# Fitting an antibody to ribosomal protein bL21

How do you cover a greasy surface when charges sit right beside it? That is the problem at this site on bL21, a protein of the bacterial large ribosomal subunit. Its strands present nonpolar side chains, while an adjoining loop carries both an arginine and a glutamate.

The target: MYAVVETGGAQFTVEEGSLIRIQKIDGASGDKVTLDKVLLISDGDKAEVGRPYIERASVEAELVAQDKADKVMTFRYKRRTKSRRTIGHRQAYTELKITRINAPR

The starting antibody Fv: VH: QVQLQQSGAELMKPGASVKISCKATGYTYTLYLAEWVKQRPGHGLEWIGEILPEFNIKHYNEKFKGKATFTADKSSNTAYMQLSSLTSEDSAVYYCARYFLSEGEIGYYWGQGTSVTVSS VL: DIKMTQSPSSMYASLGERVTITCKASQDISNYLNWFQQKPGKSPKTLIYRATNLMDGVPSRFSGSGSGQDYSLTISSLEYEDMGIYYCLQEKGLPLTFGSGTKLEIK

Predicted structure:
Amino acid sequence: MYAVVETGGAQFTVEEGSLIRIQKIDGASGDKVTLDKVLLISDGDKAEVGRPYIERASVEAELVAQDKADKVMTFRYKRRTKSRRTIGHRQAYTELKITRINAPR
Amino acid sequence: QVQLQQSGAELMKPGASVKISCKATGYTYTLYLAEWVKQRPGHGLEWIGEILPEFNIKHYNEKFKGKATFTADKSSNTAYMQLSSLTSEDSAVYYCARYFLSEGEIGYYWGQGTSVTVSS
Amino acid sequence: DIKMTQSPSSMYASLGERVTITCKASQDISNYLNWFQQKPGKSPKTLIYRATNLMDGVPSRFSGSGSGQDYSLTISSLEYEDMGIYYCLQEKGLPLTFGSGTKLEIK
Repeated sequence: MYAVVETGGAQFTVEEGSLIRIQKIDGASGDKVTLDKVLLISDGDKAEVGRPYIERASVEAELVAQDKADKVMTFRYKRRTKSRRTIGHRQAYTELKITRINAPR
Repeated sequence: QVQLQQSGAELMKPGASVKISCKATGYTYTLYLAEWVKQRPGHGLEWIGEILPEFNIKHYNEKFKGKATFTADKSSNTAYMQLSSLTSEDSAVYYCARYFLSEGEIGYYWGQGTSVTVSS
Repeated sequence: DIKMTQSPSSMYASLGERVTITCKASQDISNYLNWFQQKPGKSPKTLIYRATNLMDGVPSRFSGSGSGQDYSLTISSLEYEDMGIYYCLQEKGLPLTFGSGTKLEIK
């Protein structure tokens, strides 16, 4: 069984046990997180497609880390102004482990 | 700006097949659900079916099984519908329609339509 | 199949009048209902998705309401550009099914 979820403006294909990195949210390691914007659930034989979301579906996860990504080198082209500026900004992210996919009913 | 660009009008002979395209232009995300709809005067709007190419998911209205076949080319963001064994009953305007999900925005957009005319 | 009963089939209304169009589903569709406008010779334009959510660029005089089996599209003050045919579509169950349409004309 897998699902597609939307969080932080991005979409993730997940199954039980998946690790995903999402846009940072508040919380500590071990916290339970529920992702309720579910776009697709499939068990391999049947698929339910969201319109745009599947009502009463959810994905449960555990928050496992709060960290920052590696430096983003392309960030310095955002304005087409200067290539000389040093860009050392790291995007903050939350790492989640998917623990359960809840289909409607 | 997201746009759905369909292929042009088709004049077809009975018994032939036609393939209609629907290309998404602009920025699109992972879910590419394409809906196909038939419109004839006096018959309203009929749902033919849908394809979600990313996951090879296809659902057909039972009424159109054997008539319509969906395919897609993910590299060009193009969905296709083939209509086989054309008859005058297949003369209609065919639309594609699709949800777009982008940065928390939700849209449901329609293509411009493709007119298919099956001659006698 | 989920049957959609749309009413009225046609109507005349005056500029500035409040207009209401309804769709009733044969079963609960849990707000999986869209509203579309189609002008002569044009493709449909989505007005409302998920019963109540206004599409970007659609004037705020349009609103959607309802739940369960009963849904309405309201135009708070009719304008000339609102002439056309209005359809509902349920997305709760396959096959997706449309209402029969409401032709809106201005007196």

Numbering runs sequentially along each chain, not by an antibody scheme. Every structure and verdict here comes from a prediction model, with no assay behind it. Each design is compared with its parent, the best so far.

## 1. CDR-H3 and CDR-L3

We begin with heavy-chain L101→Q / light-chain L94→W. The first leucine packs on target L39 and P52; the second grazes target R51.

The design ranks worse. Q101 shifts to target E6 and G9, hydrogen-bonding to the latter's backbone, while W94 stays peripheral. The polar bond may not repay the lost nonpolar packing.

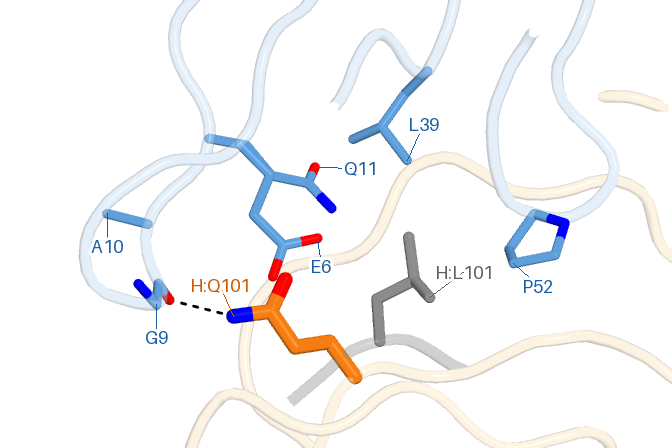
Heavy-chain L101→Q near target G9, L39 and P52, with the old side chain gray, the new one orange and target residues blue. In every panel, a dashed line is a polar contact in that particular model; the discussion ignores those that don't recur across predictions.

## 2. Within CDR-H3

Next comes heavy-chain F100→P / S102→G, at positions with no steady target contact.

This ranks better and becomes the parent. The new residues hardly touch the target, but heavy-chain F55 gains target T13, L101 gains target V49, and H59 hydrogen-bonds to the backbone of target A47. Proline restricts a backbone and glycine frees it, so together they may reshape the loop.

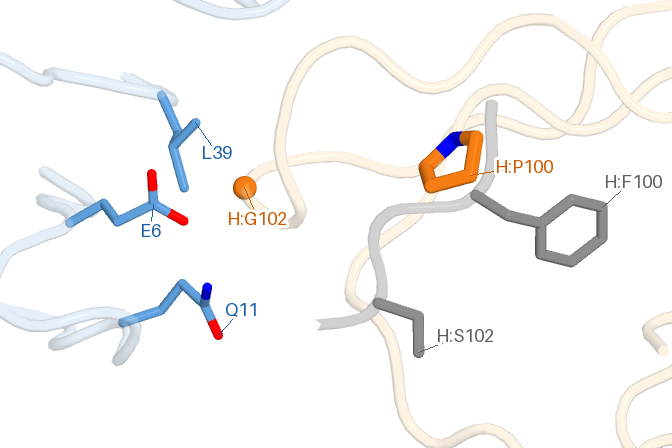
Heavy-chain F100→P / S102→G near target E6, Q11 and L39, with the old binder laid onto the new pose.

## 3. CDR-L1 and CDR-L3

Consider light-chain Y32→K / K92→H. The tyrosine packs against and hydrogen-bonds to target E55; the lysine has no steady partner.

The pair is predicted to be neutral, and the parent stays. K32 forms a salt bridge with E55, apparently an even trade, and H92 remains unengaged.

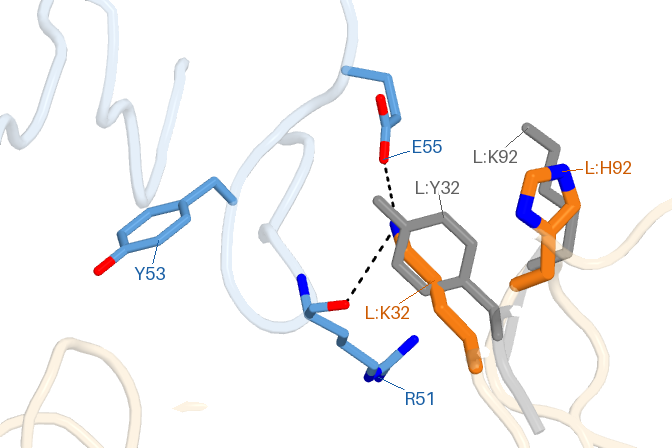
Light-chain Y32→K / K92→H beside target R51, Y53 and E55.

## 4. CDR-H3 and CDR-L1

In heavy-chain Y108→E / light-chain S30→Q, the tyrosine only brushes target R51 and the serine has no steady contact.

Predicted binding is far weaker. E108 forms no salt bridge, and Q30 just reaches target E55. These contacts do not explain so large a drop.

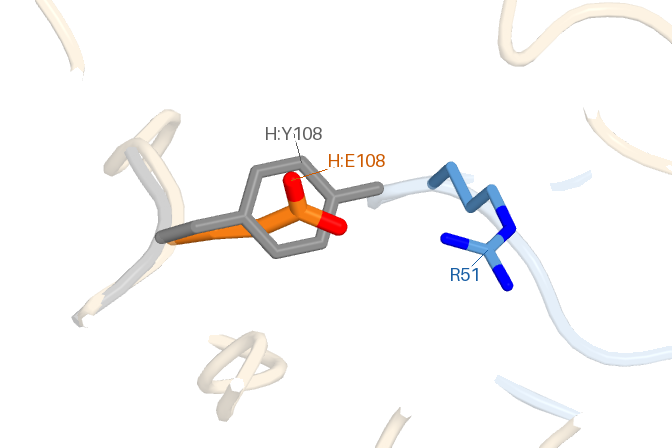
Heavy-chain Y108→E near target R51.

## 5. Along CDR-H3

Now take heavy-chain Y99→F / E105→Q / I106→P. Y99 packs on target R51, E105 skims target P52, and I106 has no steady contact.

This one ranks worse. F99 loses R51, Q105 grazes target Q11, and P106 stays unengaged. The missing hydroxyl or a stiffened loop could be responsible.

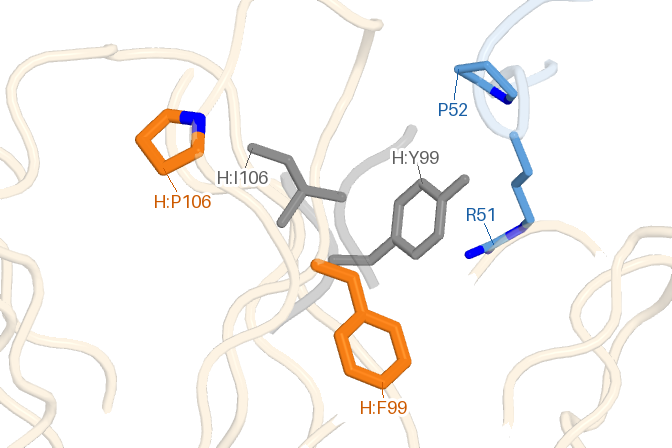
Heavy-chain Y99→F / I106→P near target R51 and P52.

## 6. CDR-H2, CDR-H3 and CDR-L3

Here we have heavy-chain L52→M / E105→Q / light-chain E91→D. L52 lacks a steady contact, E105 skims target P52, and E91 packs on target R51.

The design is predicted to bind more tightly and becomes the parent. M52 reaches target V49, D91 keeps R51, and Q105 has no steady partner. Heavy-chain Y99 gains target P52 and a hydrogen bond to R51's backbone. Methionine's flexible reach may help, though no substitution is isolated.

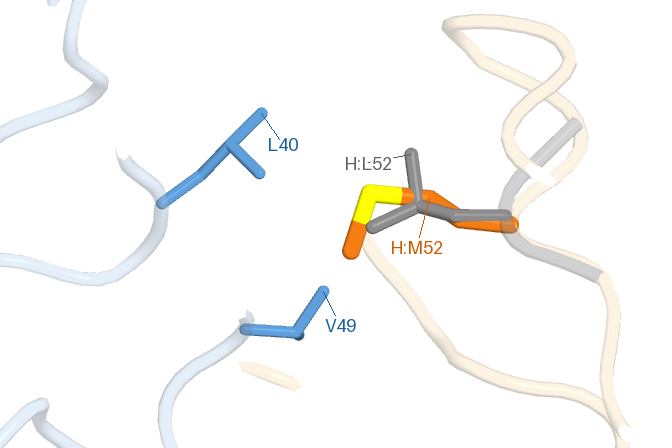
Heavy-chain L52→M near target L40 and V49.

## 7. CDR-H3 and CDR-L3

What about heavy-chain Y99→F / light-chain K92→Y? Y99 holds target R51 and P52, while K92 barely meets target E55.

The result ranks far worse. F99 still packs on R51 but loses the hydrogen bond and P52; Y92 remains marginal. The hydroxyl may help position the ring.

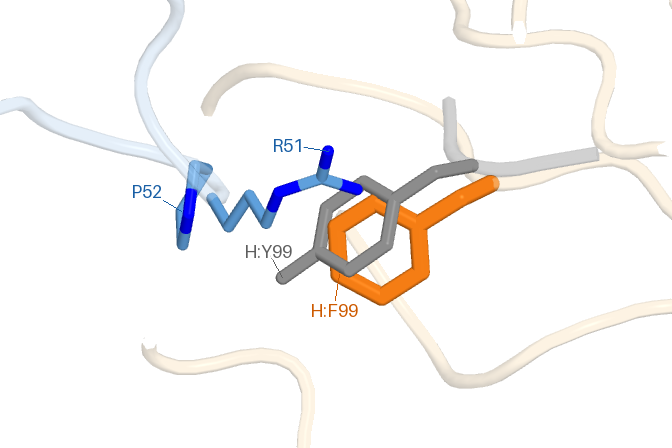
Heavy-chain Y99→F beside target R51 and P52.

## 8. CDR-H2, CDR-H3 and CDR-L2

Next is heavy-chain F55→I / Y99→V / light-chain R50→Q. F55 covers target Y2, V4, T13 and L40, Y99 holds target R51 and P52, and R50 also rests on P52.

The combination is predicted to be strongly deleterious. The model cannot place the antibody reliably, so blaming the loss of both rings is only a guess.

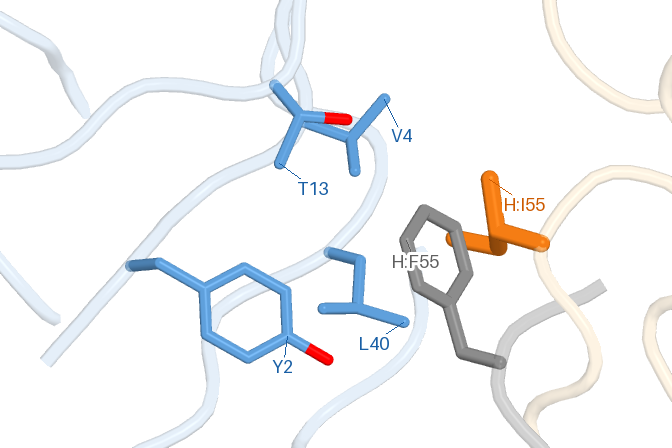
Heavy-chain F55→I with target Y2, V4, T13 and L40.

## 9. CDR-H3 and CDR-L3

In heavy-chain Y99→F / light-chain L96→F, both original residues pack on target R51, and Y99 also bonds to its backbone.

Binding is predicted to weaken. Both phenylalanines pack on R51, and F99 keeps target P52. With packing preserved, the missing hydrogen bond is a plausible cause, though F96 may contribute.

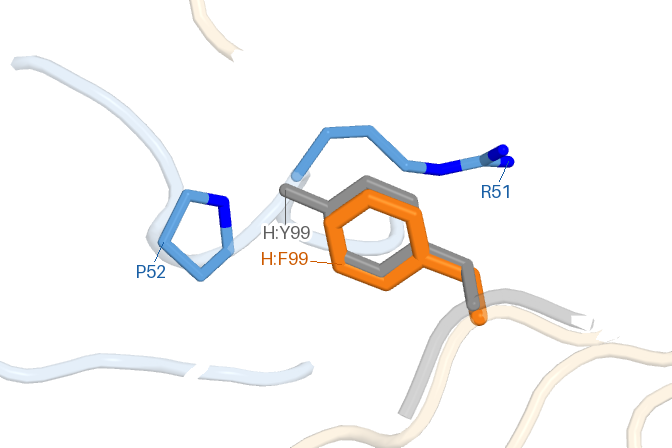
Heavy-chain Y99→F next to target R51 and P52.

## 10. CDR-H2, CDR-H3 and CDR-L3

Take heavy-chain F55→D / Y108→F / light-chain D91→N. F55 covers the patch around target V4; in this parent Y108 hydrogen-bonds to target R51, and D91 packs against it.

The design ranks far worse, with no trustworthy structure. Putting a charge on a greasy patch is probably costly, as is removing polar partners from the arginine.

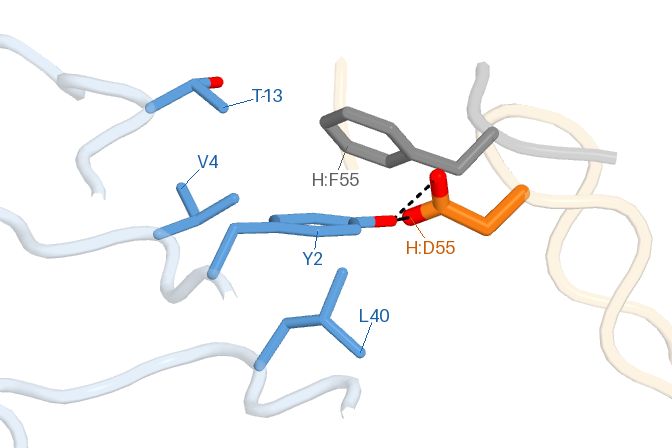
Heavy-chain F55→D with target Y2, V4, T13 and L40.

## 11. CDR-H2 and CDR-L3

Now heavy-chain E50→D / F55→Y / light-chain D91→M. E50 forms a salt bridge with target R51, D91 lies against that arginine, and F55 covers the strand patch.

These substitutions are predicted to be very harmful. D50 keeps the bridge and Y55 hydrogen-bonds to target T13, but M91 scarcely touches R51. Heavy-chain Y108 and light-chain Y32 lose hydrogen bonds, suggesting a disturbed fit around the arginine's loop.

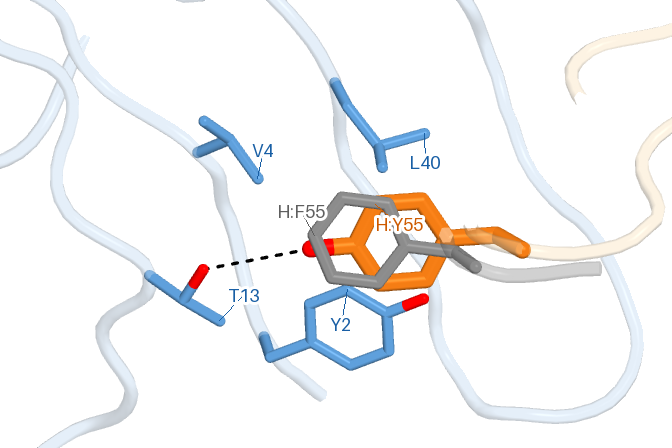
Heavy-chain F55→Y beside target Y2, V4, T13 and L40.

## 12. CDR-H2 and CDR-L2

With heavy-chain I57→F / light-chain R50→A, we replace an isoleucine on target L40 and A47 and an arginine on target P52.

Much weaker binding is predicted. F57 additionally reaches target Y2 and S42, but A50 barely touches P52, and heavy-chain H59 and Y108 lose their hydrogen bonds. Extra bulk may displace neighbors while alanine leaves a gap.

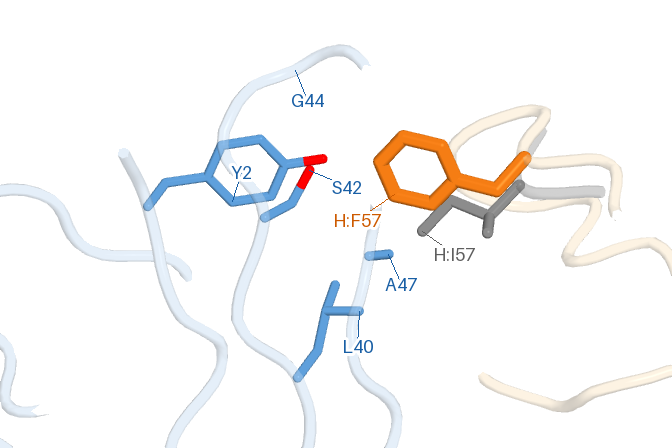
Heavy-chain I57→F among target Y2, L40, S42 and A47.

## 13. CDR-H1, CDR-H3 and CDR-L2

Consider heavy-chain L33→V / G102→H / light-chain R50→P. L33 packs on target V49, G102 grazes target E6, Q11 and L39, and R50 rests on target P52.

This ranks far worse, and its placement is too uncertain to read contacts. Shorter reach or altered loop backbones could be at fault.

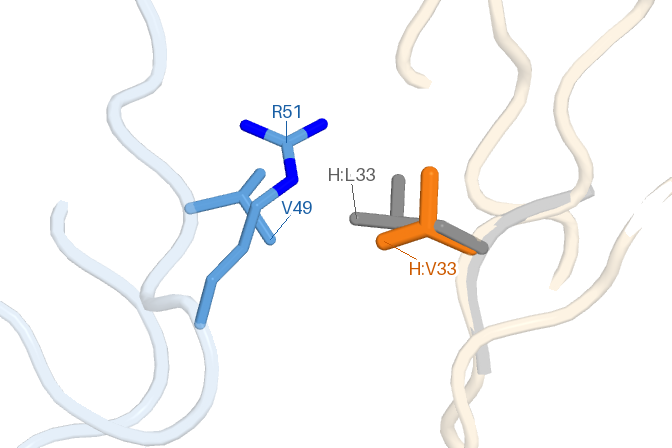
Heavy-chain L33→V near target V49 and R51.

## 14. CDR-H2 and CDR-H3

Heavy-chain E50→N / Y99→V / Y108→G changes residues that hold target R51 through a salt bridge and hydrogen bonds.

Predicted binding falls sharply. N50 barely reaches the arginine, and V99 and G108 have no steady contact. Its pocket has probably lost both charge and walls.

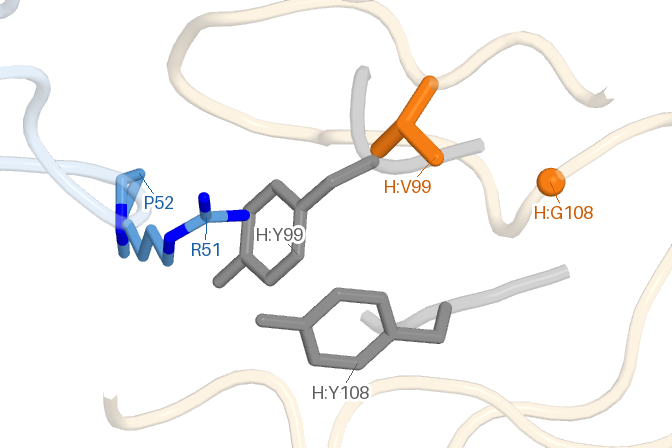
Heavy-chain Y99→V / Y108→G near target R51 and P52.

## 15. CDR-H3 and CDR-L1

Next, heavy-chain Y99→V / light-chain S30→T. Y99 holds target R51 and P52, and S30 now hydrogen-bonds to target E55.

Against the parent, it ranks far worse. T30 preserves its bond, whereas V99 loses hold of the target and heavy-chain Y108 releases R51. That points to valine being too small here.

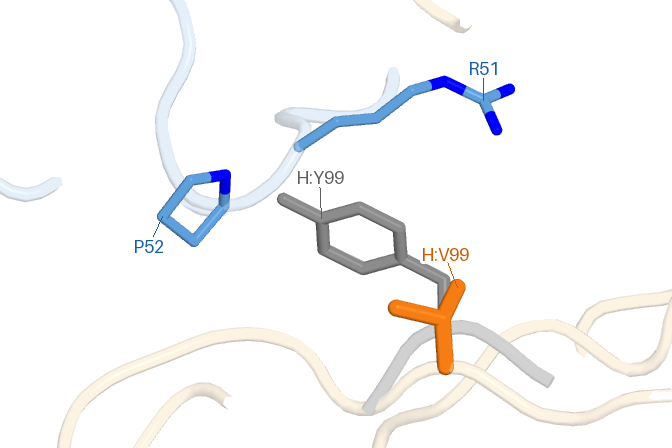
Heavy-chain Y99→V beside target R51 and P52.

## 16. CDR-H1 and CDR-H3

In heavy-chain L31→F / E35→Q / L101→M, both leucines lightly touch the area around target L39, and E35 forms a salt bridge with target R51.

The set is predicted to be deleterious. F31 packs on target V4 and Q11, and M101 on target L39, V49 and G50, but neutral Q35 loses the bridge. Added packing seems not to compensate.

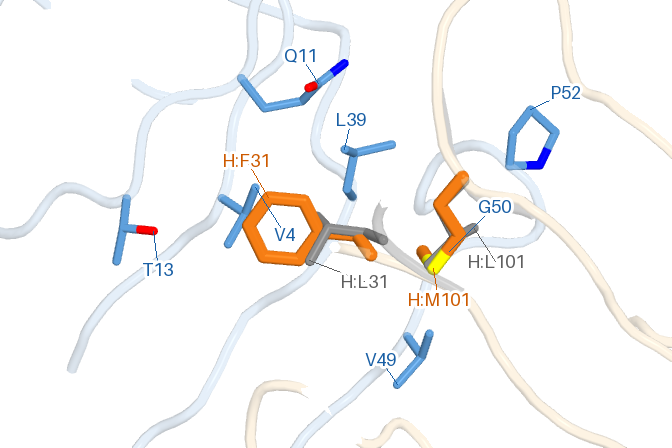
Heavy-chain L31→F / L101→M with target V4, Q11, L39, V49 and G50.

## 17. CDR-H1 and CDR-H2

Take heavy-chain L31→I / E35→N / I57→T. L31 brushes target V4 and L39, E35 pairs with target R51, and I57 packs on target L40 and A47.

The design ranks far worse. I31 packs on target Q11, but N35 leaves R51 and T57 gives up L40. Losing charge pairing and nonpolar cover together probably explains it.

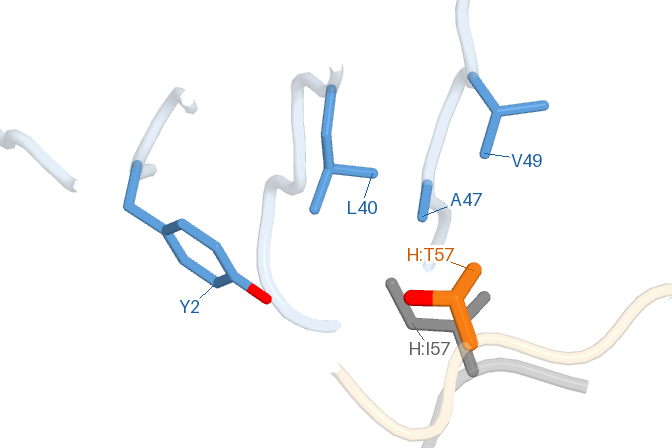
Heavy-chain I57→T near target Y2, L40, A47 and V49.

## The best design and what bL21 wants

Design 6 is the best overall, carrying heavy-chain L52→M / F100→P / S102→G / E105→Q and light-chain E91→D. It ranks far better than the start, with moderate confidence in its predicted interface.

Its sequence: VH: QVQLQQSGAELMKPGASVKISCKATGYTYTLYLAEWVKQRPGHGLEWIGEIMPEFNIKHYNEKFKGKATFTADKSSNTAYMQLSSLTSEDSAVYYCARYPLGEGQIGYYWGQGTSVTVSS VL: DIKMTQSPSSMYASLGERVTITCKASQDISNYLNWFQQKPGKSPKTLIYRATNLMDGVPSRFSGSGSGQDYSLTISSLEYEDMGIYYCLQDKGLPLTFGSGTKLEIK

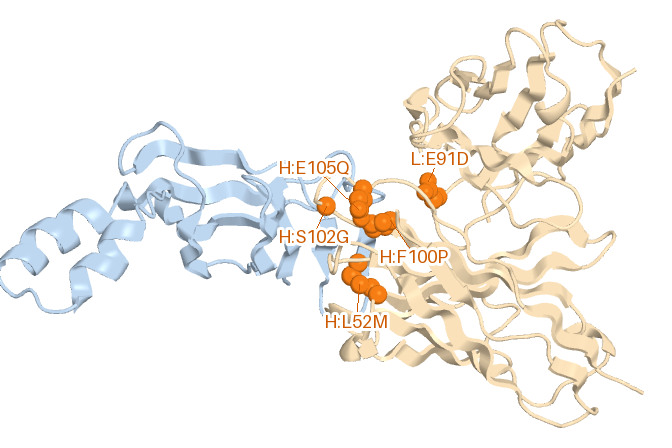
The final complex, with the target pale blue, the binder pale orange and side chains that differ from the start as orange spheres.

Because substitutions come in groups, lessons about single positions are inferences. Around target R51, the predictions favor acids at heavy-chain 35 and 50, tyrosines at heavy-chain 99 and 108, and aspartate at light-chain 91. Over the strands, they favor heavy-chain F55 and I57 on the patch around target L40, with L33 and M52 on target V49. Heavy-chain P100 and G102 appear useful for loop shape. Light-chain R50 covers target P52, while target E55 seems to accept tyrosine or lysine at light-chain 32.

The predictions argue against neutralizing those acids, stripping heavy-chain Y99 of its hydroxyl or ring, and making the nonpolar contacts polar. Above all, they disfavor extra packing gained at the expense of the pocket around target R51.